# A helical minibinder against a fungal FAS1 domain

The target, a FAS1 domain-containing protein from Dothideomycetes: MAPTGDASSGIIISDVIGRAQNIAIFSGLTRDIDAVSGRLEDASQNATVLAPDNSVMKSLKRKPWEDPEDYDQLGAQAYEGSSGSDRAHSNLERFVKSHIVPDSPWEEGKKVKTLAGNEIWWESKNGQKMIQPGDIEVKSIADKVANGEIWMLGGSLS

The starting binder: QTLSPKFSKFKVALKFVQDFYEEFIEEERFFAKTGDDGGIEDLKEAFEILESWFKDELEDLLQ

Folding the sequences together gives this model.
Amino acid sequence: MAPTGDASSGIIISDVIGRAQNIAIFSGLTRDIDAVSGRLEDASQNATVLAPDNSVMKSLKRKPWEDPEDYDQLGAQAYEGSSGSDRAHSNLERFVKSHIVPDSPWEEGKKVKTLAGNEIWWESKNGQKMIQPGDIEVKSIADKVANGEIWMLGGSLS
Amino acid sequence: QTLSPKFSKFKVALKFVQDFYEEFIEEERFFAKTGDDGGIEDLKEAFEILESWFKDELEDLLQ
Repeated sequence: MAPTGDASSGIIISDVIGRAQNIAIFSGLTRDIDAVSGRLEDASQNATVLAPDNSVMKSLKRKPWEDPEDYDQLGAQAYEGSSGSDRAHSNLERFVKSHIVPDSPWEEGKKVKTLAGNEIWWESKNGQKMIQPGDIEVKSIADKVANGEIWMLGGSLS
Repeated sequence: QTLSPKFSKFKVALKFVQDFYEEFIEEERFFAKTGDDGGIEDLKEAFEILESWFKDELEDLLQ
């Protein structure tokens, strides 16, 4: 048997996440979150990236840097000043982290916590991978690389 | 009057649109050179979405 030299050998998530144009918005957000980008660049740390596609990002009820609870507690000025800047960035960071599972491969039914601390699992329904809670469709597995996988979602986990 | 860029939402939207536009230009130039149009329509759609986010934040700032 000849030695394996397939194209995925040594390739990691950070090498490929920027090339999938149908998740370009989400992949761009990961670059600005050091804890996420650092993990995806690290061959010794596994991840399953649950990437909403661009159409999902378009349909979000609020921007990733917004949290309705901030408006409820602080009013219309929730994102003013330096503390408002920190809050918006923290919300964005939490949005991105809620889509990163620090586990790969990720087996059906296995409950995991995202980098944001949310507990999720997936199950097959009629041959379709569905992330729970919320029945979030996995449209495809876009890439499988040395330190993990990129799954394209038809919905948002946040 | 000139707008103050101190609102965090506006600054986040502006920075992200600017960074994405730079990537869009690089990809468009690649497609123009090679004739390979894979993914360019997805990138155009993504840019339009981000422009809409920026416009929303600008309108909020001006109100």

Two binder helices lie across a site where the target's I25, L29 and W65 offer nonpolar surface, bordered by the charged R31, D32, K63 and E66. All structures and binding effects described here, however plausible, are computed rather than measured.

## The rim and the central patch

Trial 1. If we introduce G39Y and L43Y into the binder, we see steady predicted binding. Both positions originally just brush the target. The new tyrosines reach further, Y39 to target R19 and Y43 to target G18 and A24, with a hydrogen bond to the G18 backbone. These extra contacts bring no evident benefit, and the starting design remains the running best.

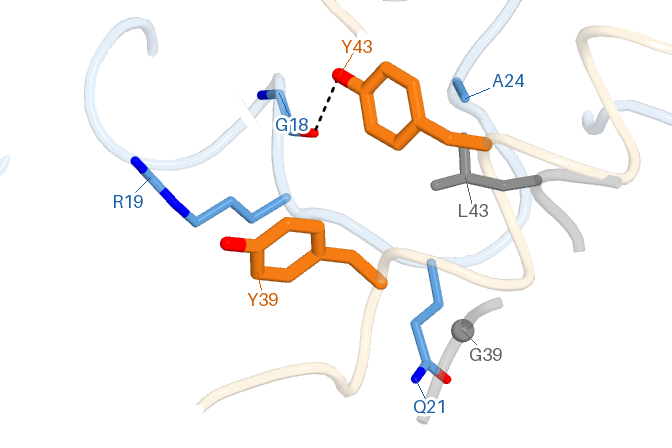
L43Y and G39Y near target G18, R19, Q21 and A24, with old side chains gray, new ones orange and target residues blue. Only one of the repeated predictions is pictured each time, with dashes for its possible hydrogen bonds; only those that persist from model to model count as bonds in the text.

Trial 2. The K9R and A46I variant is predicted to bind far less tightly than the running best, with no dependable bound structure. Binder K9 had rested against target W65 and Y79, paired with E66 and hydrogen-bonded to Y71, while binder A46 met target I25. Arginine keeps the charge but changes the geometry, and isoleucine may crowd alanine's space; either could be responsible.

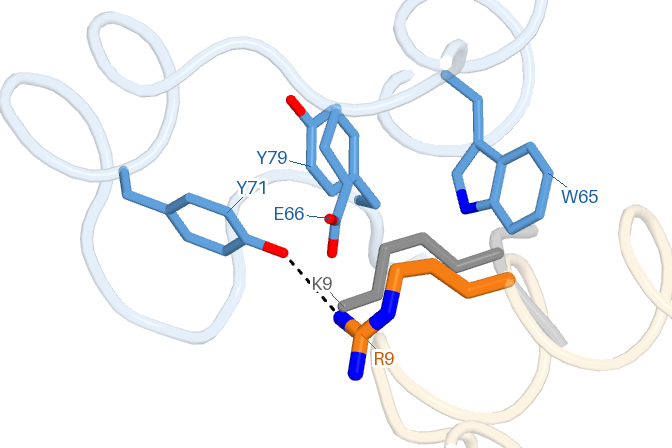
K9R beside target W65, E66, Y71 and Y79.

Trial 3. F16H with I49D: a far worse binder in prediction, and one the model cannot place reliably. Binder F16 had covered target I25, G28 and L29, and binder I49 had touched target I25, N54 and K58. Polar replacements on both sides of I25 plausibly spoil a hydrophobic seal.

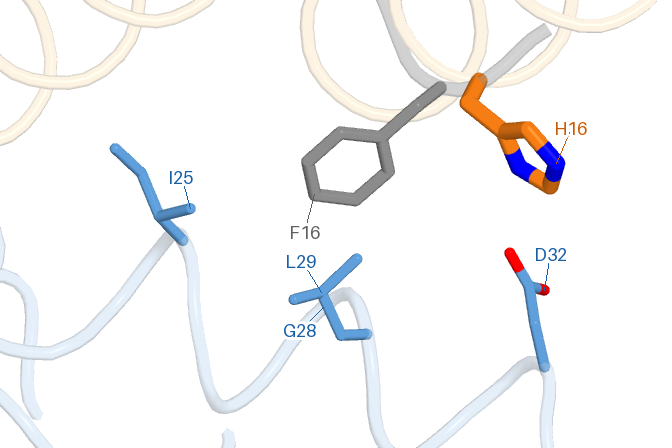
F16H, overlaid on the earlier pose, with target I25, G28, L29 and D32.

## The binder's N-terminal end and the helix faces

Trial 4. With S4Q and P5F, predicted binding goes up sharply. Neither original residue held a lasting contact. Now Q4 meets target G84, and F5 lies against target D67, R87 and A88. Binder K15 and F16 also reach target D32, though F16 leaves I25. The ring probably supplies a new anchor, but the edits are not tested separately. Both are carried forward.

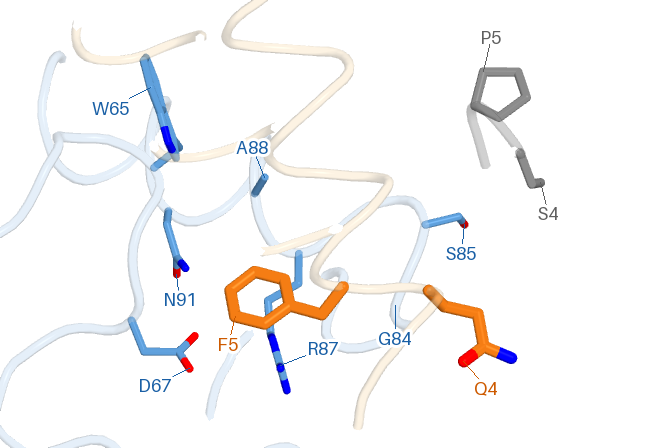
P5F and S4Q, with the old binder overlaid on the new pose, near target W65, D67, G84, R87 and A88.

Trial 5. The edits here are Q4M and G39A, and predicted binding worsens greatly. A39 grazes target Q21 just as glycine did. M4 loses glutamine's contact with target G84, and binder F5 trades target D67, R87 and A88 for G81, suggesting that the ring's placement depends on its neighbor. Neither edit is kept.

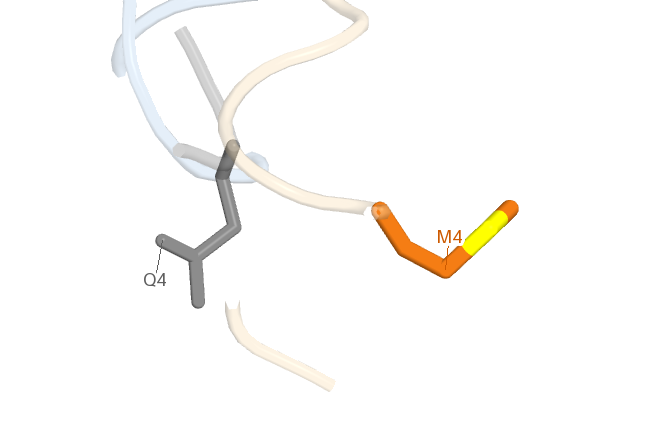
Q4M, with the old binder overlaid on the new pose and no target residue near enough to draw.

Trial 6. If we introduce F20M and G39T, modelled binding stays about level. M20 keeps target A24 but gives up the phenylalanine's contacts with I25 and G28, while T39 settles against target Q21. An aromatic ring seems dispensable at position 20, unless threonine offsets its loss. The running best stands.

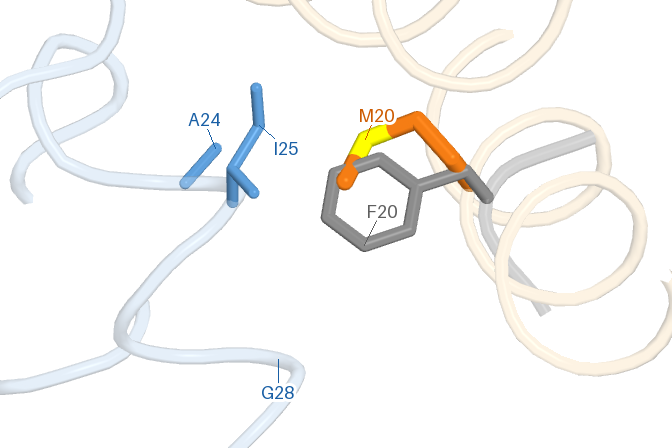
F20M beside target A24, I25 and G28.

Trial 7. The Q1V and L50F variant is expected to bind much more weakly than the running best. Position 1 stays clear of the target. F50 adds target L29 to leucine's contact with I25, but binder F5 loses target D67 and binder L43 loses target Q21. The larger ring may wedge the surfaces apart.

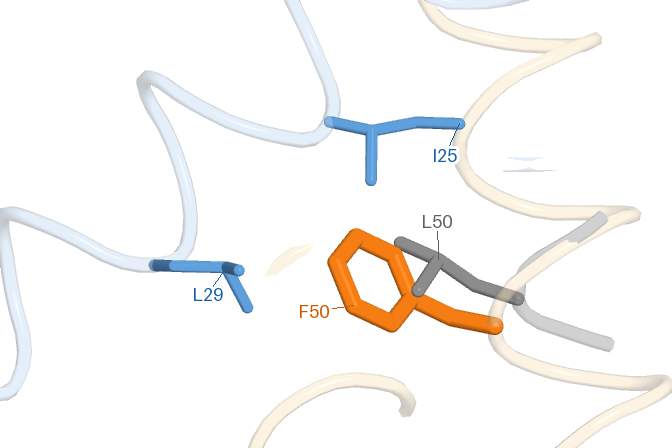
L50F beside target I25 and L29.

Trial 8. Q4S with K15Y: a much poorer predicted binder. S4 no longer reaches target G84, and Y15 forfeits lysine's salt bridge to target D32 with nothing lasting in return. Binder F5 also slips from target D67 and R87. Removing a positive charge beside an acid is a plausible cost, though either edit may contribute.

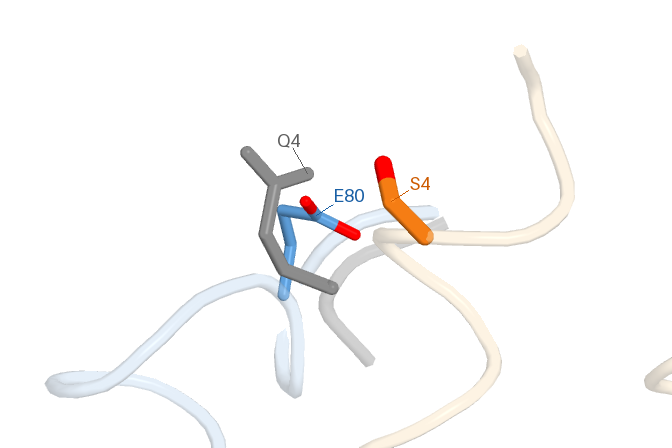
Q4S, with the old binder overlaid on the new pose, near target E80.

Trial 9. With Q4E and L58E, computed binding goes down steeply. Position 58 lies off the interface before and after. E4 leaves target G84 and only skims target E80, an unpromising partner for another acid. The binder moves, and its F5 loses target D67, R87 and A88. All the replacements of Q4 disturb this ring, though each comes with a second edit.

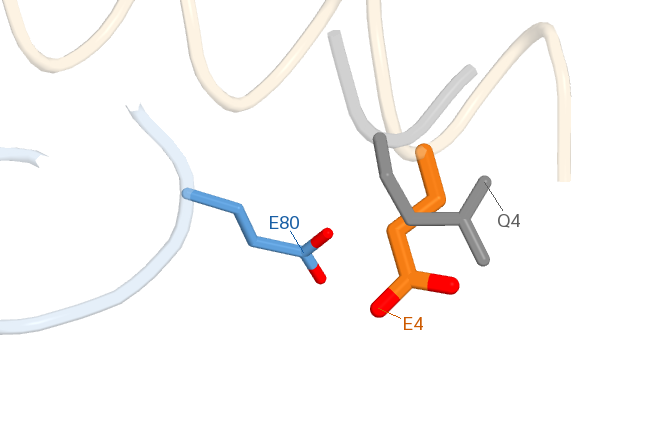
Q4E, with the old binder overlaid on the new pose, near target E80.

## Around target W65 and K63

Trial 10. The edits are V12I and F20M, and predicted binding improves. I12 retains valine's contacts with target W65 and A88, and its extra carbon reaches H89. M20 again keeps only target A24. Binder S8 gains a hydrogen bond to target D86 while leaving S85, and binder Q4 leaves target G84. Since F20M belonged to a neutral pair earlier, better filling by isoleucine is the likelier cause. Both edits are carried forward.

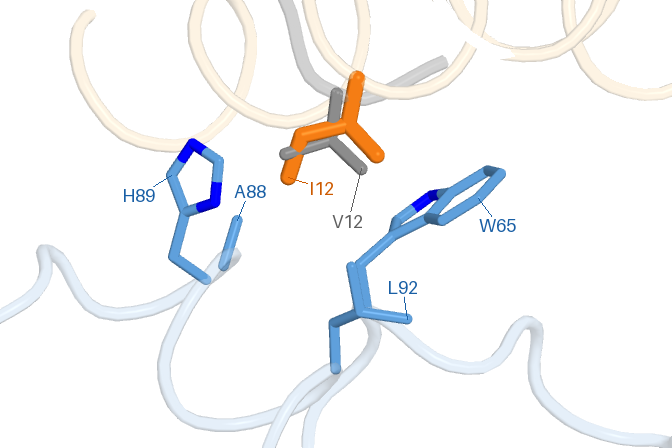
V12I among target W65, A88, H89 and L92.

Trial 11. If we introduce A13Y and F16H, we see far looser predicted binding. Y13 meets target W65, as alanine already did. Binder F16 had spanned target L29, D32, W65 and L92, whereas H16 reaches only G28 and L29. Binder K9 also loses its salt bridge to target E66. Histidine is probably too small and polar here, and tyrosine may add crowding.

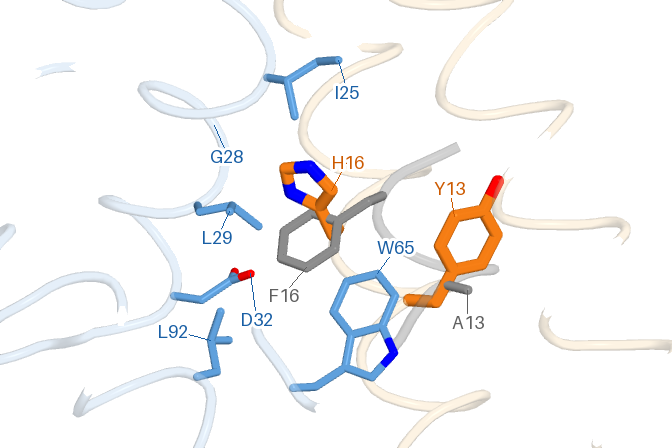
F16H and A13Y near target L29, D32, W65 and L92.

Trial 12. The G38P and D56E variant is predicted to bind more tightly than the running best. P38, like glycine, only brushes target Q21. E56 preserves aspartate's salt bridge to target K63, and binder E57 now pairs with that lysine too. The longer acid may let both share K63, or proline may stiffen the binder's loop. Both edits are carried forward.

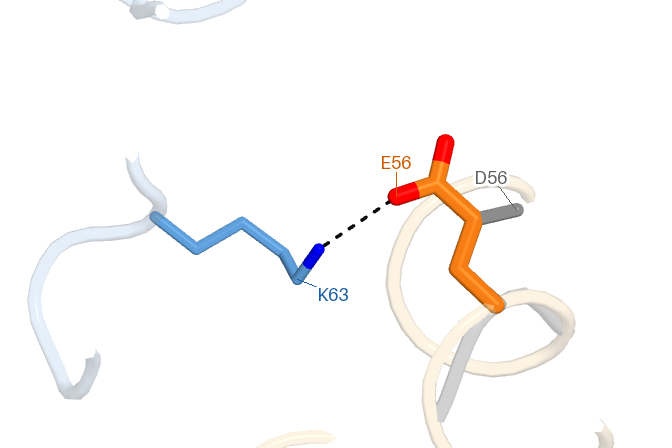
D56E beside target K63.

Trial 13. A13E with G39Y: a far weaker binder by prediction. E13 still touches target W65 but brings a negative charge close to E66, while Y39 again reaches target R19. The binder repositions, its F5 abandoning target D67, R87 and A88 for Y71 and A76. G39Y was tolerated in an earlier design, so repulsion at position 13 is the stronger suspect.

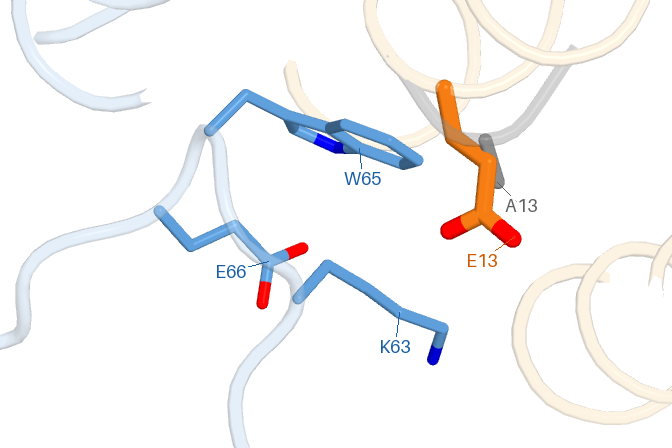
A13E, with the old binder overlaid on the new pose, near target K63, W65 and E66.

Trial 14. With K9Y and I49V, predicted binding stays roughly put. Binder K9 by now rests only on target W65; tyrosine adds E66 and A88, and hydrogen-bonds to D70 and the D67 backbone. The shorter V49 keeps target I25 and K58 but loses N54, and binder F5 leaves target D67 and A88 for D70 and Y71. Gains and losses may cancel, and neither edit is kept.

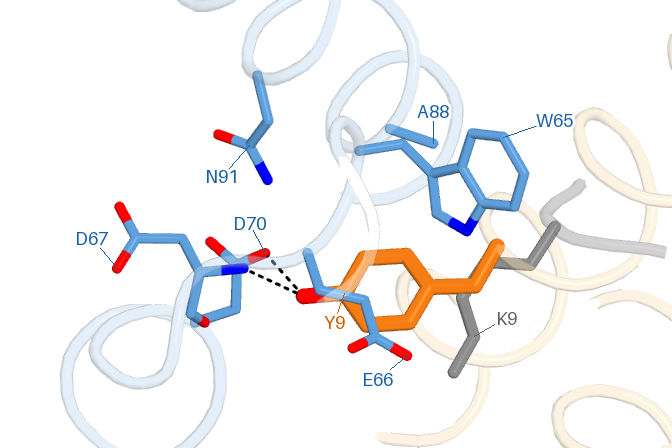
K9Y among target W65, E66, D67, D70 and A88.

## The middle of each helix

Trial 15. Here the edits are I49K and W53Q, and predicted binding worsens drastically, leaving no credible complex. Binder W53 had bridged target I25, M57, K63, P64 and W65, a surface too broad for glutamine. K49 would replace a hydrophobic contact with a positive charge near target K58. Either change could undermine helix 2's hold.

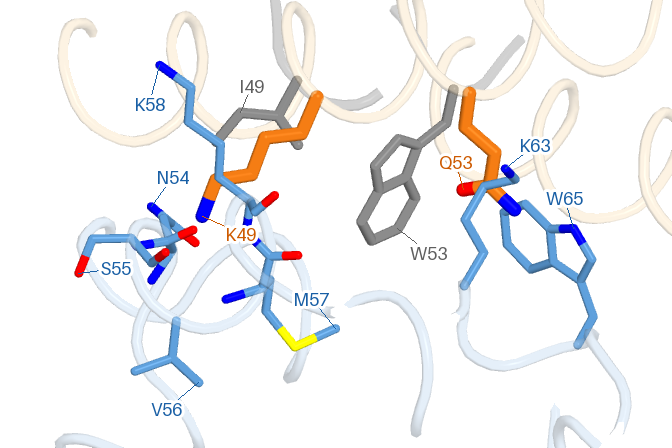
W53Q and I49K, overlaid on the earlier pose, near target N54, M57, K58, K63 and W65.

Trial 16. If we introduce S8G and E23M, we see looser modelled binding. M23 lies against target G18, A24, S27, G28 and R31, where glutamate made only glancing contacts. G8 drifts from target A88 and H89 toward the stretch from Y79 to S85. The binder shifts, and its F5 loses target D67, R87 and A88. Glycine may loosen helix 1, or methionine may draw it out of position.

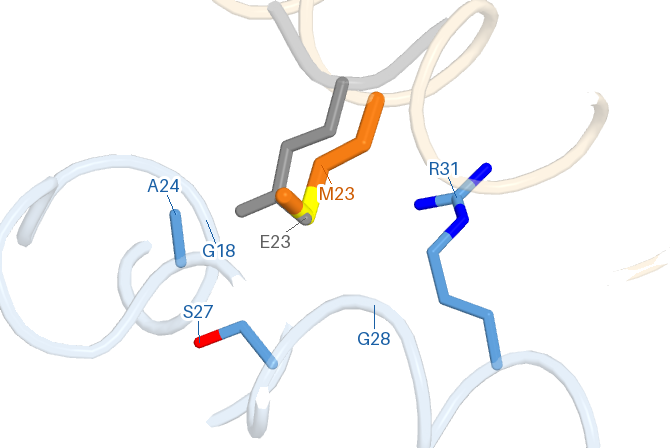
E23M, with the old binder overlaid on the new pose, near target G18, A24, S27, G28 and R31.

Trial 17. The F16D and P38Q variant is predicted to bind far less tightly than the running best, and finds no reliable placement. Binder P38 had scarcely met target Q21, whereas binder F16 covered target L29, D32, W65 and L92. Aspartate would put a charge on this largely nonpolar patch, next to the acidic D32, which makes it the more probable cause.

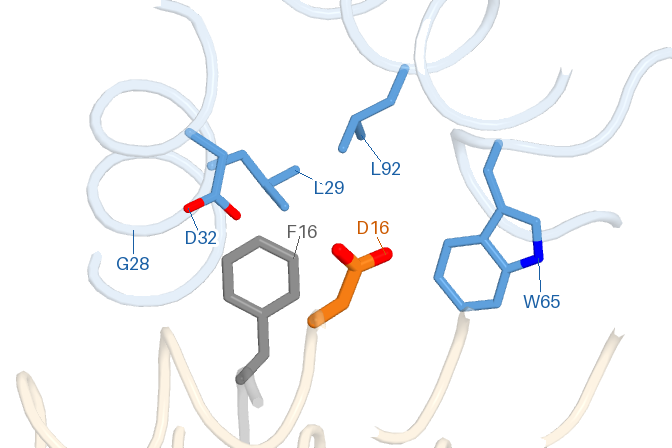
F16D among target G28, L29, D32, W65 and L92.

## What the site favors

The best design, from trial 12, combines S4Q, P5F, V12I, F20M, G38P and D56E and is predicted to bind far better than the start: QTLQFKFSKFKIALKFVQDMYEEFIEEERFFAKTGDDPGIEDLKEAFEILESWFKEELEDLLQ

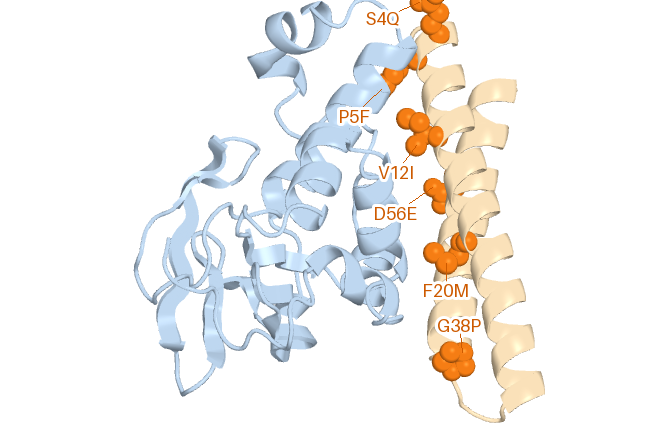
The final complex, with the target pale blue, the binder pale orange and side chains that differ from the start as orange spheres.

Because edits come in pairs, individual preferences are inferences. The predictions favor a hydrophobic center: binder F16 against target L29, W65 and L92, binder W53 between target I25 and W65, and aliphatic side chains at binder positions 49 and 50 against target I25. Along helix 1 they favor isoleucine at 12, a small residue at 13, and phenylalanine at 5, preceded by glutamine and seated against target D67, R87 and A88. At the edges they favor complementary charge, with binder K15 facing target D32 and binder E56 and E57 facing target K63.

The predictions argue against polar or charged replacements at binder positions 16, 49 and 53, an acid at 13 near target E66, and probably extra bulk at 46 and 50. New contacts count for little in themselves, particularly when they dislodge existing ones.